The target was a nuclear transport factor 2 family protein from Bacillales.

Target sequence: MHERVLFRNYSNGEMDTETRGILEFEGLAEKSAGIFSSRRQTITHYSAIAGKAEVQIDYEAILSADLPNGLKKGEKLQLQGKSVFEIQEDKILVIEDYS

Starting minibinder sequence: MSPFELFQRAILKLFSIADKYGGTITITVDDDDNVEAELEGEEEDEEAEEDLRELVELYRPVIFKYFFPFSVIFKYLFNQ

Folding the sequences together gives this model.
Amino acid sequence: MHERVLFRNYSNGEMDTETRGILEFEGLAEKSAGIFSSRRQTITHYSAIAGKAEVQIDYEAILSADLPNGLKKGEKLQLQGKSVFEIQEDKILVIEDYS
Amino acid sequence: MSPFELFQRAILKLFSIADKYGGTITITVDDDDNVEAELEGEEEDEEAEEDLRELVELYRPVIFKYFFPFSVIFKYLFNQ
């Protein structure tokens, strides 16, 4: 664990969110956790070099509520992407999600 | 132990499994927060099954909410 962990999310090549520190990361995650009723995450590839780990992910989820953008409760969402973790001394320092 | 510390332990365990077996790992969380994990091609390997069980049983479903859900969430929020 690292008290100053950085999280960044990139969508279509652009960073749309960053959190700094554990409290911001946990707050964002808890705020976001309620929009899906079920989830399936498949790690399709893993590699790690020099303290960085990269995973390719197929993600499927079912919406638990209607979204303002017109998507409906019960709709299945699918996307592919990756997460890159920087790890030192068994502590995560940086998490970057790409889709 | 904080939710992030539990997430960290779960991620490190997940990566150790991926490194050790080299296969595709699928994690499913249902509506009742039941968690299952599978390794492709390792269905009959007792050591792999024990590692997957440890991953599932030692780490609460909330841990997997933090792994890669942000790209999905922001993609839908960003499209508003």
């Amino acid at each position: 664990m690292h008290e100053r962990v950085l999280f960044r999310n990139y969508s279509n090549g652009e960073m749309d969110t960053e959190t700094r520190g554990i409290l911001e990361f946990e707050g964002l995650a808890e705020k976001s956790a309620g929009i899906f009723s079920s989830r399936r995450q498949t790690i399709t590839h893993y590699s790690a070099i020099a303290g960085k780990a990269e995973v390719q992910i197929d993600y499927e989820a079912i919406l638990s509520a209607d979204l303002p953008n017109g998507l409906k409760k019960g709709e299945k969402l699918q996307l592919q992407g990756k997460s890159v973790f920087e790890i030192q001394e068994d502590k995560i320092l940086v998490i970057e999600d790409y889709s | 132990m904080s939710p992030f510390e539990l997430f960290q332990r779960a991620i490190l365990k997940l990566f150790s499994i991926a490194d050790k077996y080299g296969g595709t790992i699928t994690i499913t969380v249902d509506d009742d927060d039941n968690v299952e994990a599978e390794l492709e091609g390792e269905e009959e390997d007792e050591e792999a099954e024990e590692d997957l069980r440890e991953l599932v049983e030692l780490y609460r479903p909330v841990i997997f909410k933090y792994f890669f859900p942000f790209s999905v969430i922001f993609k839908y929020l960003f499209n508003q």

All structures and binding effects described here were computed, and none was measured.

## Round 1

For the D31→E/F64→D variant, predicted binding improved over the starting design. In the binder's loops, E31 retained contact with target S37 and added a backbone hydrogen bond to it. F64 had only grazed target Q41, whereas D64 formed a salt bridge and a backbone hydrogen bond with target R39. Pairing an acid with this arginine plausibly helped, although neither replacement was tested alone. The variant became the parent, the design on which further replacements were made.

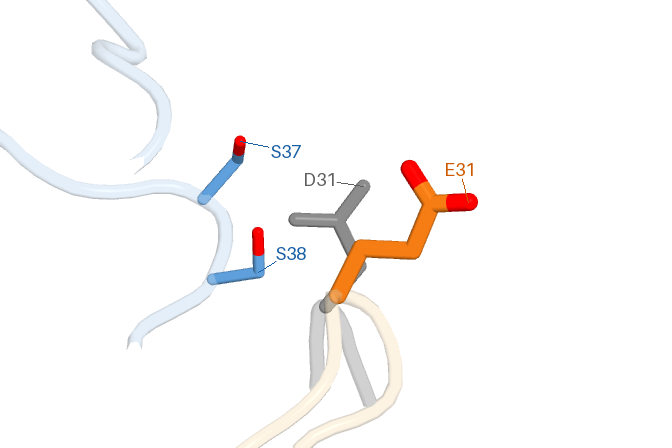
D31→E near target S37 and S38, with the old side chain in gray, the new one in orange and target residues in blue. In every panel, a dashed line is a polar contact in that particular model; a bond that most other predictions lack is treated as absent in the text.

## Round 2

The I11→T/F70→L/I73→F/Q80→N variant was set against the parent, and its predicted binding was indistinguishable. On the binder's first helix, T11 still reached target F85 and I92. In the loop, L70 gave up the phenylalanine's contacts with target F7, F25 and A29, and F73 lost those with target S32 and F36. Position 80 made no lasting contact in either form. The contacts did not explain why these losses were tolerated.

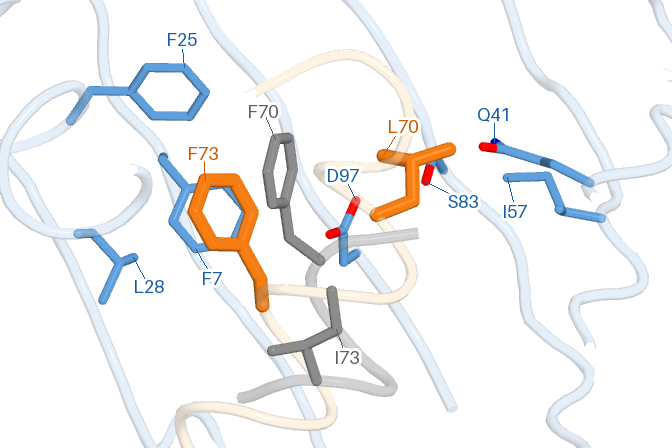
F70→L and I73→F, with target residues including F7, F25, L28 and D97.

## Round 3

The A18→L/F70→K replacements enhanced predicted affinity and were carried forward. Helical L18 met target Y46 as alanine had, but with a larger nonpolar side chain, and neighboring binder D19 gained a hydrogen bond to that tyrosine. K70 kept contact with target F7 and exchanged F25 and A29 for a hydrogen bond to target S32 and a backbone hydrogen bond to target D97. Either site could have supplied the gain.

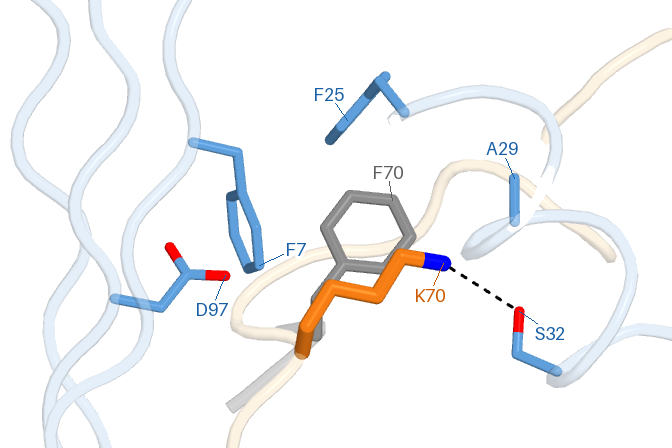
F70→K with target F7, F25, A29, S32 and D97.

## Round 4

For the E31→L/Y66→W/I73→M/F74→K variant, binding probably deteriorated. Among these loop residues, L31 settled against target S37, W66 left target F25 and A29 for Q41, and M73 traded target I35 for S32 while retaining F36. F74 had lain against target F7, N9, T17 and L28, but K74 reached only N9 and D16. Withdrawing aromatic rings from largely nonpolar patches was a likely cost.

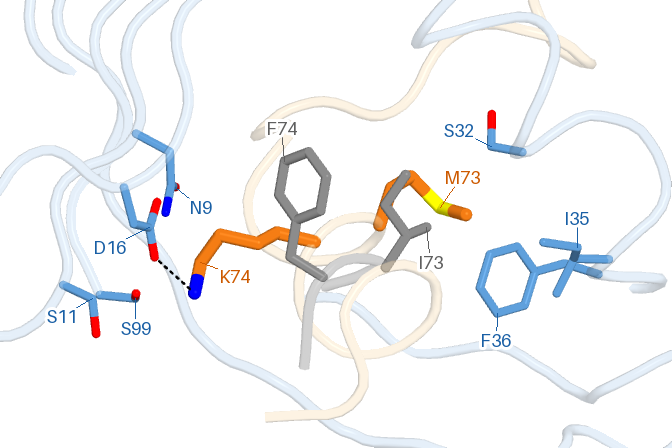
F74→K and I73→M, with target residues including N9, D16, S32, I35 and F36.

## Round 5

Compared with the parent, the I63→A/K75→F variant showed similar predicted binding. Loop position 63 only brushed target R39 in either form, and position 75 remained without a stable partner, so the added ring apparently went unused. Binder D64 lost its salt bridge to target R39, suggesting that this pair was not indispensable.

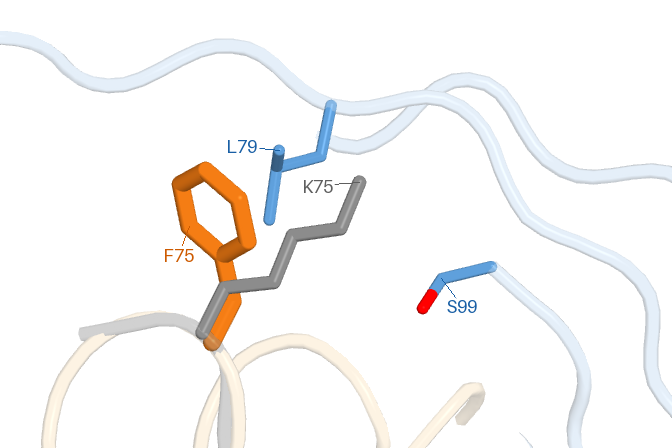
K75→F with target L79 and S99.

## Round 6

The I25→L/K70→F replacements were neutral with respect to predicted affinity. On the binder's first strand, L25 preserved the backbone pairing with target I43 and added a nonpolar contact to it. F70 lost the hydrogen bond to target S32, recovered F25 and A29, and kept the backbone bond to D97. This near-equivalence cautioned against crediting the round 3 gain to lysine alone.

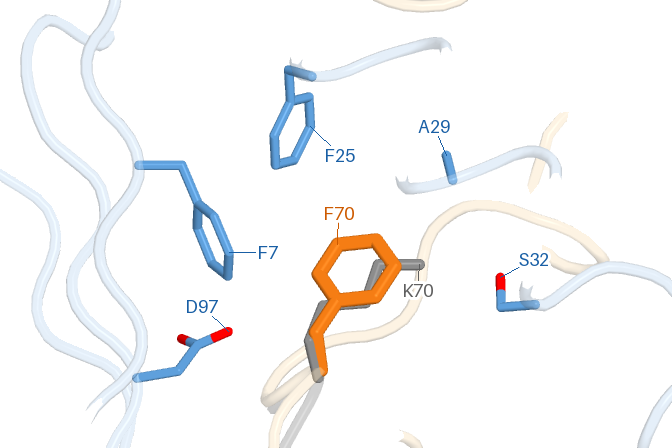
K70→F with target F7, F25, A29, S32 and D97.

## Round 7

For the Q8→K/L12→K/T28→Q/K75→Q variant, binding probably persisted unchanged. Helical K8 stayed against target K91 and I92, shifting its hydrogen bond from the backbone of I92 to that of D90. K12 exchanged leucine's contact with target I87 for a salt bridge to D90, perhaps an even trade. Strand residue Q28 retained target R40, and Q75 only skimmed target L79.

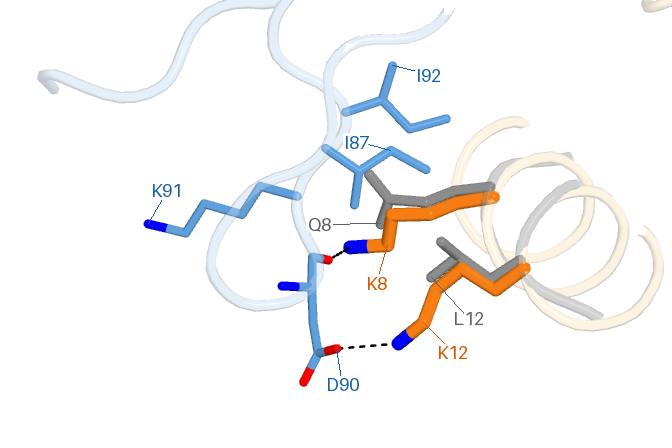
Q8→K and L12→K with target I87, D90, K91 and I92.

## Round 8

The F4→H/Y76→M variant could not be distinguished from the parent in predicted binding. Near the start of the helix, H4 kept target I22, lost V5 and F25, and gained M1. Loop residue M76 kept target L67 and L71 and exchanged N69 and L79 for L77. Methionine's flexible nonpolar chain seemed an adequate substitute for a ring among these leucines.

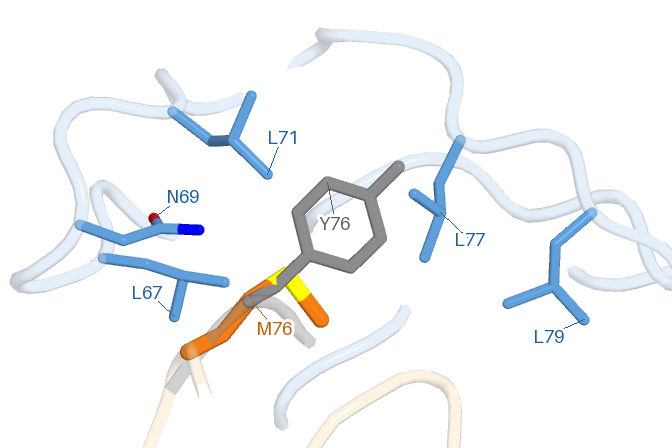
Y76→M with target L67, N69, L71, L77 and L79.

## Round 9

The I27→H/D64→Q replacements reduced predicted affinity. H27 maintained the strand's backbone pairing with target Q41. Q64 hydrogen-bonded to target R39 but, being uncharged, lost the salt bridge, along with contacts to target A33 and G34. Because the bridge had lapsed harmlessly in round 5, removing a strand-favoring isoleucine may also have mattered.

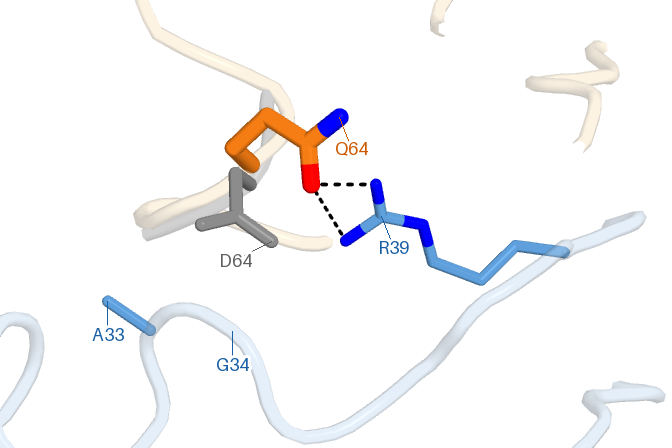
D64→Q with target A33, G34 and R39.

## Round 10

For the F4→M/Y76→D variant, binding was expected to remain about the same. M4 kept target I22 and F25 and replaced V5 with M1 and E26. D76 left target L67, L71 and L79 but touched L77 and formed a backbone hydrogen bond with N69. Together with round 8, this suggested that neither position required an aromatic residue.

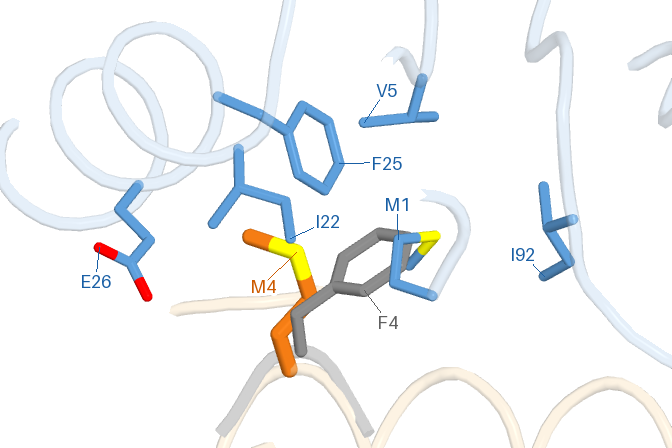
F4→M with target M1, V5, I22, F25, E26 and I92.

## Round 11

Set against the parent, the I27→Y/F68→Y variant was inferior in predicted binding. Y27 retained the backbone pairing with target Q41 and also leaned against it. Loop residue F68 had occupied a hydrophobic patch of target I43, V55, I57 and F85, with a backbone hydrogen bond to Q41. Y68 lay instead against target F36, R39 and Y59. The patch may have disfavored a hydroxyl group, although the loss of I27 was again a possible cause.

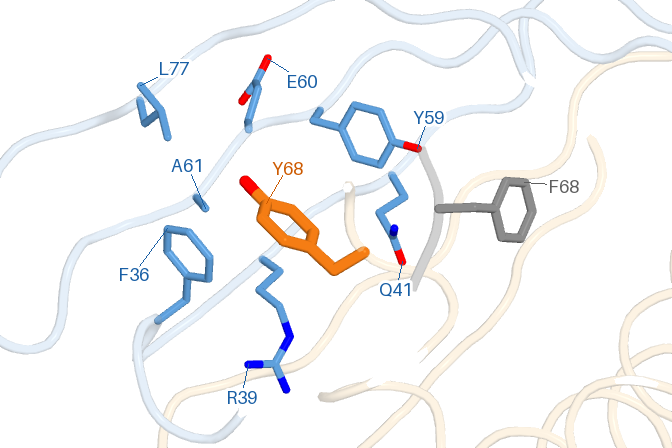
F68→Y with target residues including F36, R39, Q41 and Y59.

## Round 12

The Q8→I/D19→Y replacements lowered predicted affinity. I8 still touched target I92 but lost K91 and could not hydrogen-bond to the I92 backbone as glutamine had. Y19 scarcely reached target Y46, to which aspartate had been hydrogen-bonded. The helix thus lost polar anchors at both positions, a plausible reason for the decline.

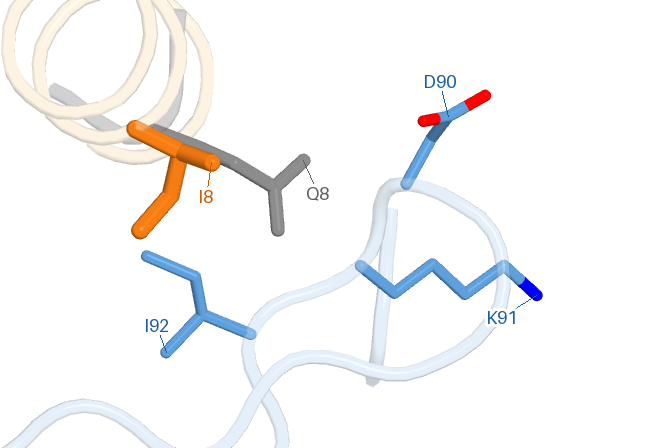
Q8→I with target D90, K91 and I92.

## Round 13

For the I25→W/T26→N variant, binding probably weakened. W25 kept the backbone pairing with target I43 and rested against that residue. N26 contacted target R40 and T42 but lacked threonine's hydrogen bond to T42. Losing this bond may have contributed, as may asparagine's poorer suitability for a β-strand.

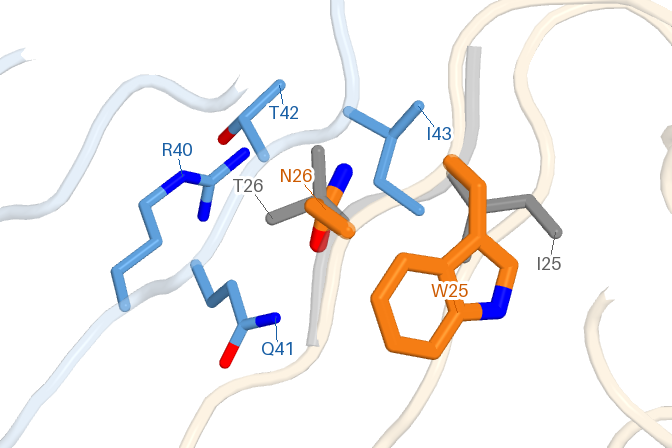
T26→N and I25→W with target R40, Q41, T42 and I43.

## Round 14

The L18→F/I25→V variant was compared with the parent, and its predicted binding was inferior. F18 retained target Y46 and additionally reached I43, while V25 preserved the backbone pairing with I43. The contacts did not account for the decline, although rounds 6, 13 and 14 were consistent with a size preference at binder position 25.

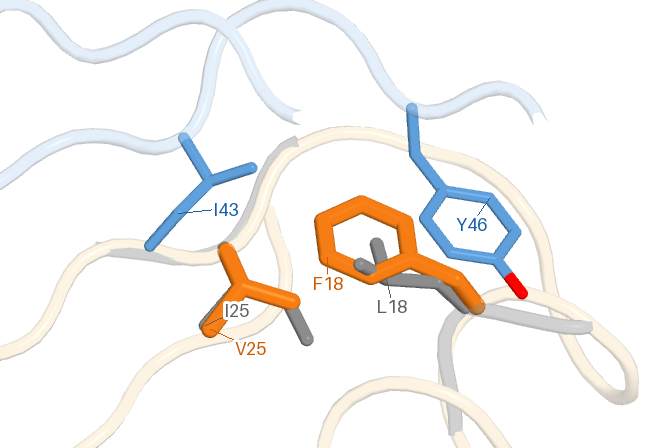
I25→V and L18→F with target I43 and Y46.

## Round 15

The K65→W/K75→S replacements left predicted affinity essentially unchanged. Loop residue K65 had formed a salt bridge with target E30 and a backbone hydrogen bond with S32. W65 gave these up and lay against target F25, E26 and A29, while binder Y66 lost F25 and A29. One ring apparently stood in for another. Position 75 again had no persistent partner.

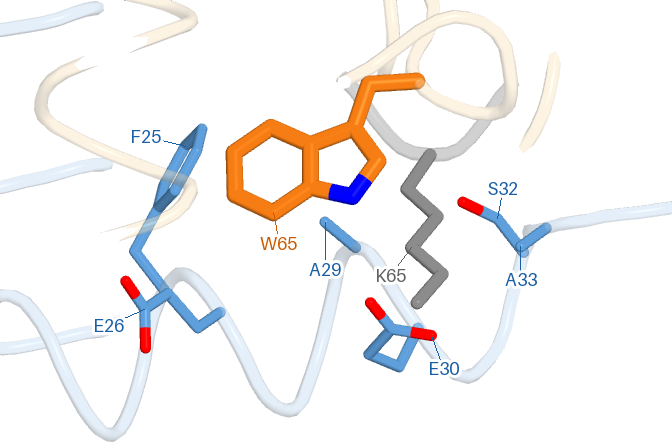
K65→W with target F25, E26, A29, E30, S32 and A33.

## Round 16

For the Q8→M/F15→Y/I73→S/Y76→F variant, predicted binding deteriorated sharply. M8 stayed beside target K91 and I92 but lost the hydrogen bond. Helical Y15 kept target Y46, A53, F85 and I87 and added V55, bringing a hydroxyl into mostly nonpolar surroundings. S73 largely lost isoleucine's contacts with target I35 and F36. F76 retained target L67 and L71 and exchanged N69 and L79 for F36 and L77. Given the earlier tolerance at position 76, the other replacements were likelier causes.

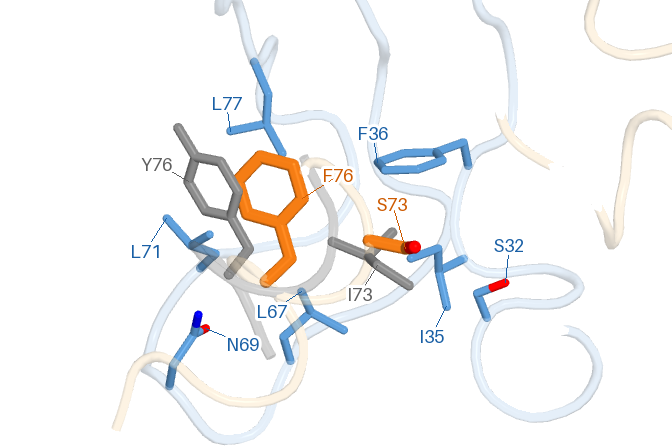
Y76→F and I73→S with target S32, I35, F36, L67, N69, L71 and L77.

## Round 17

Against the parent, the D30→L/K65→L/F68→T/K70→L variant proved inferior in predicted binding. Strand position 30 remained marginal to target S37 and S38. L65 kept only target A29, losing the E30 salt bridge, and L70 touched target F7 and F25 without lysine's hydrogen bonds. The small, polar T68 vacated the patch around target I57 and F85. Since positions 65 and 70 had tolerated change before, this vacancy was the most plausible cause.

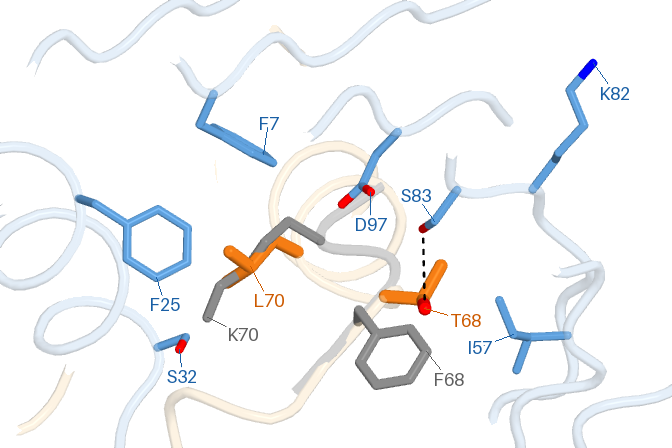
F68→T and K70→L with target residues including F7, F25, S32, I57 and D97.

## Round 18

The Y76→W/L77→F replacements had no clear effect on predicted affinity. W76 retained target N69 and L71 and exchanged L67 and L79 for F36 and L77. Binder position 77, previously at the margin of the interface, now engaged target I35 and L67. Added aromatic bulk in this part of the loop was accommodated without evident benefit.

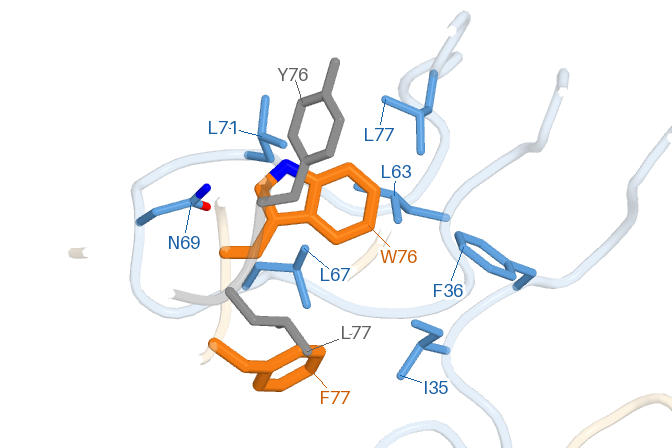
Y76→W and L77→F with target residues including I35, F36, L67, N69, L71 and L77.

## Round 19

For the F7→Y/Q8→E/T24→I/F67→N variant, binding probably improved, and the replacements were retained. Helical Y7 stayed against target F25, and loop position 24 remained peripheral. E8 preserved the hydrogen bond to the target I92 backbone and added a salt bridge with target R4. F67 had rested on target S32 and F36, whereas N67 hydrogen-bonded to S32 and R39 and touched A33. The binder also shifted, with D64 losing its salt bridge and I63 gaining a backbone hydrogen bond to target R39. The new polar interactions plausibly helped, but could not be separated from this movement.

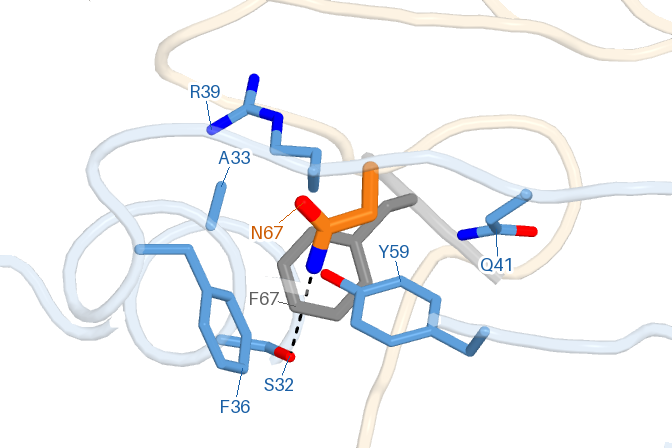
F67→N with target S32, A33, F36, R39, Q41 and Y59.

## Final design and target preferences

The round 19 variant was the best overall, with a confidently modelled interface and predicted binding far better than that of the starting design. It carried F7→Y/Q8→E/A18→L/T24→I/D31→E/F64→D/F67→N/F70→K.

Final sequence: MSPFELYERAILKLFSILDKYGGIITITVDEDDNVEAELEGEEEDEEAEEDLRELVELYRPVIDKYNFPKSVIFKYLFNQ

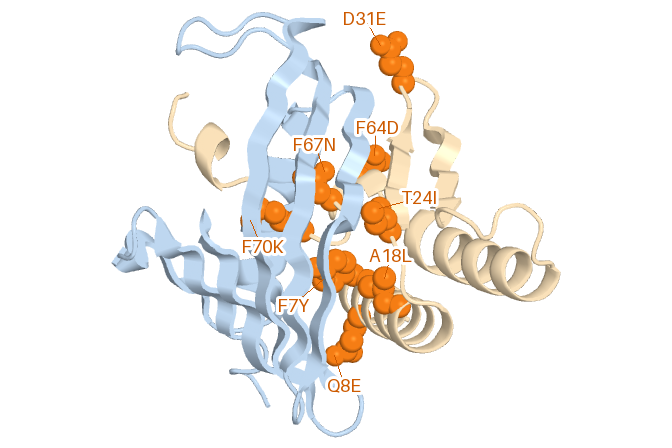
The final complex, with the target in pale blue, the binder in pale orange and side chains differing from the start as orange spheres.

The predictions favored a binder helix presenting nonpolar I11, F15 and L18 to the target surface formed by Y46, A53, F85, I87 and I92. Polar anchors flanked these residues: a hydrogen-bonding side chain at position 8, acidic in the best design, and D19 beside target Y46. Binder I25, I27 and V29 paired through their backbones with target I43, Q41 and R39. The better designs had isoleucine or leucine at 25, threonine at 26 and isoleucine at 27.

In the binder's long loop, the favored arrangement combined polar partners for target E30, S32, R39 and D97 (K65, N67 and K70) with nonpolar Y66, I73 and F74. Both variants that replaced F68 fared worse, although after the final shift it was binder P69 that covered target I43 and I57. Positions 4, 75 and 76 accepted varied side chains.

The predictions argued against nonpolar residues at binder position 8, rings at 27, serine at 73, lysine at 74 and added hydroxyls at 15 or 68. Because every round combined replacements, each of these preferences remained an inference.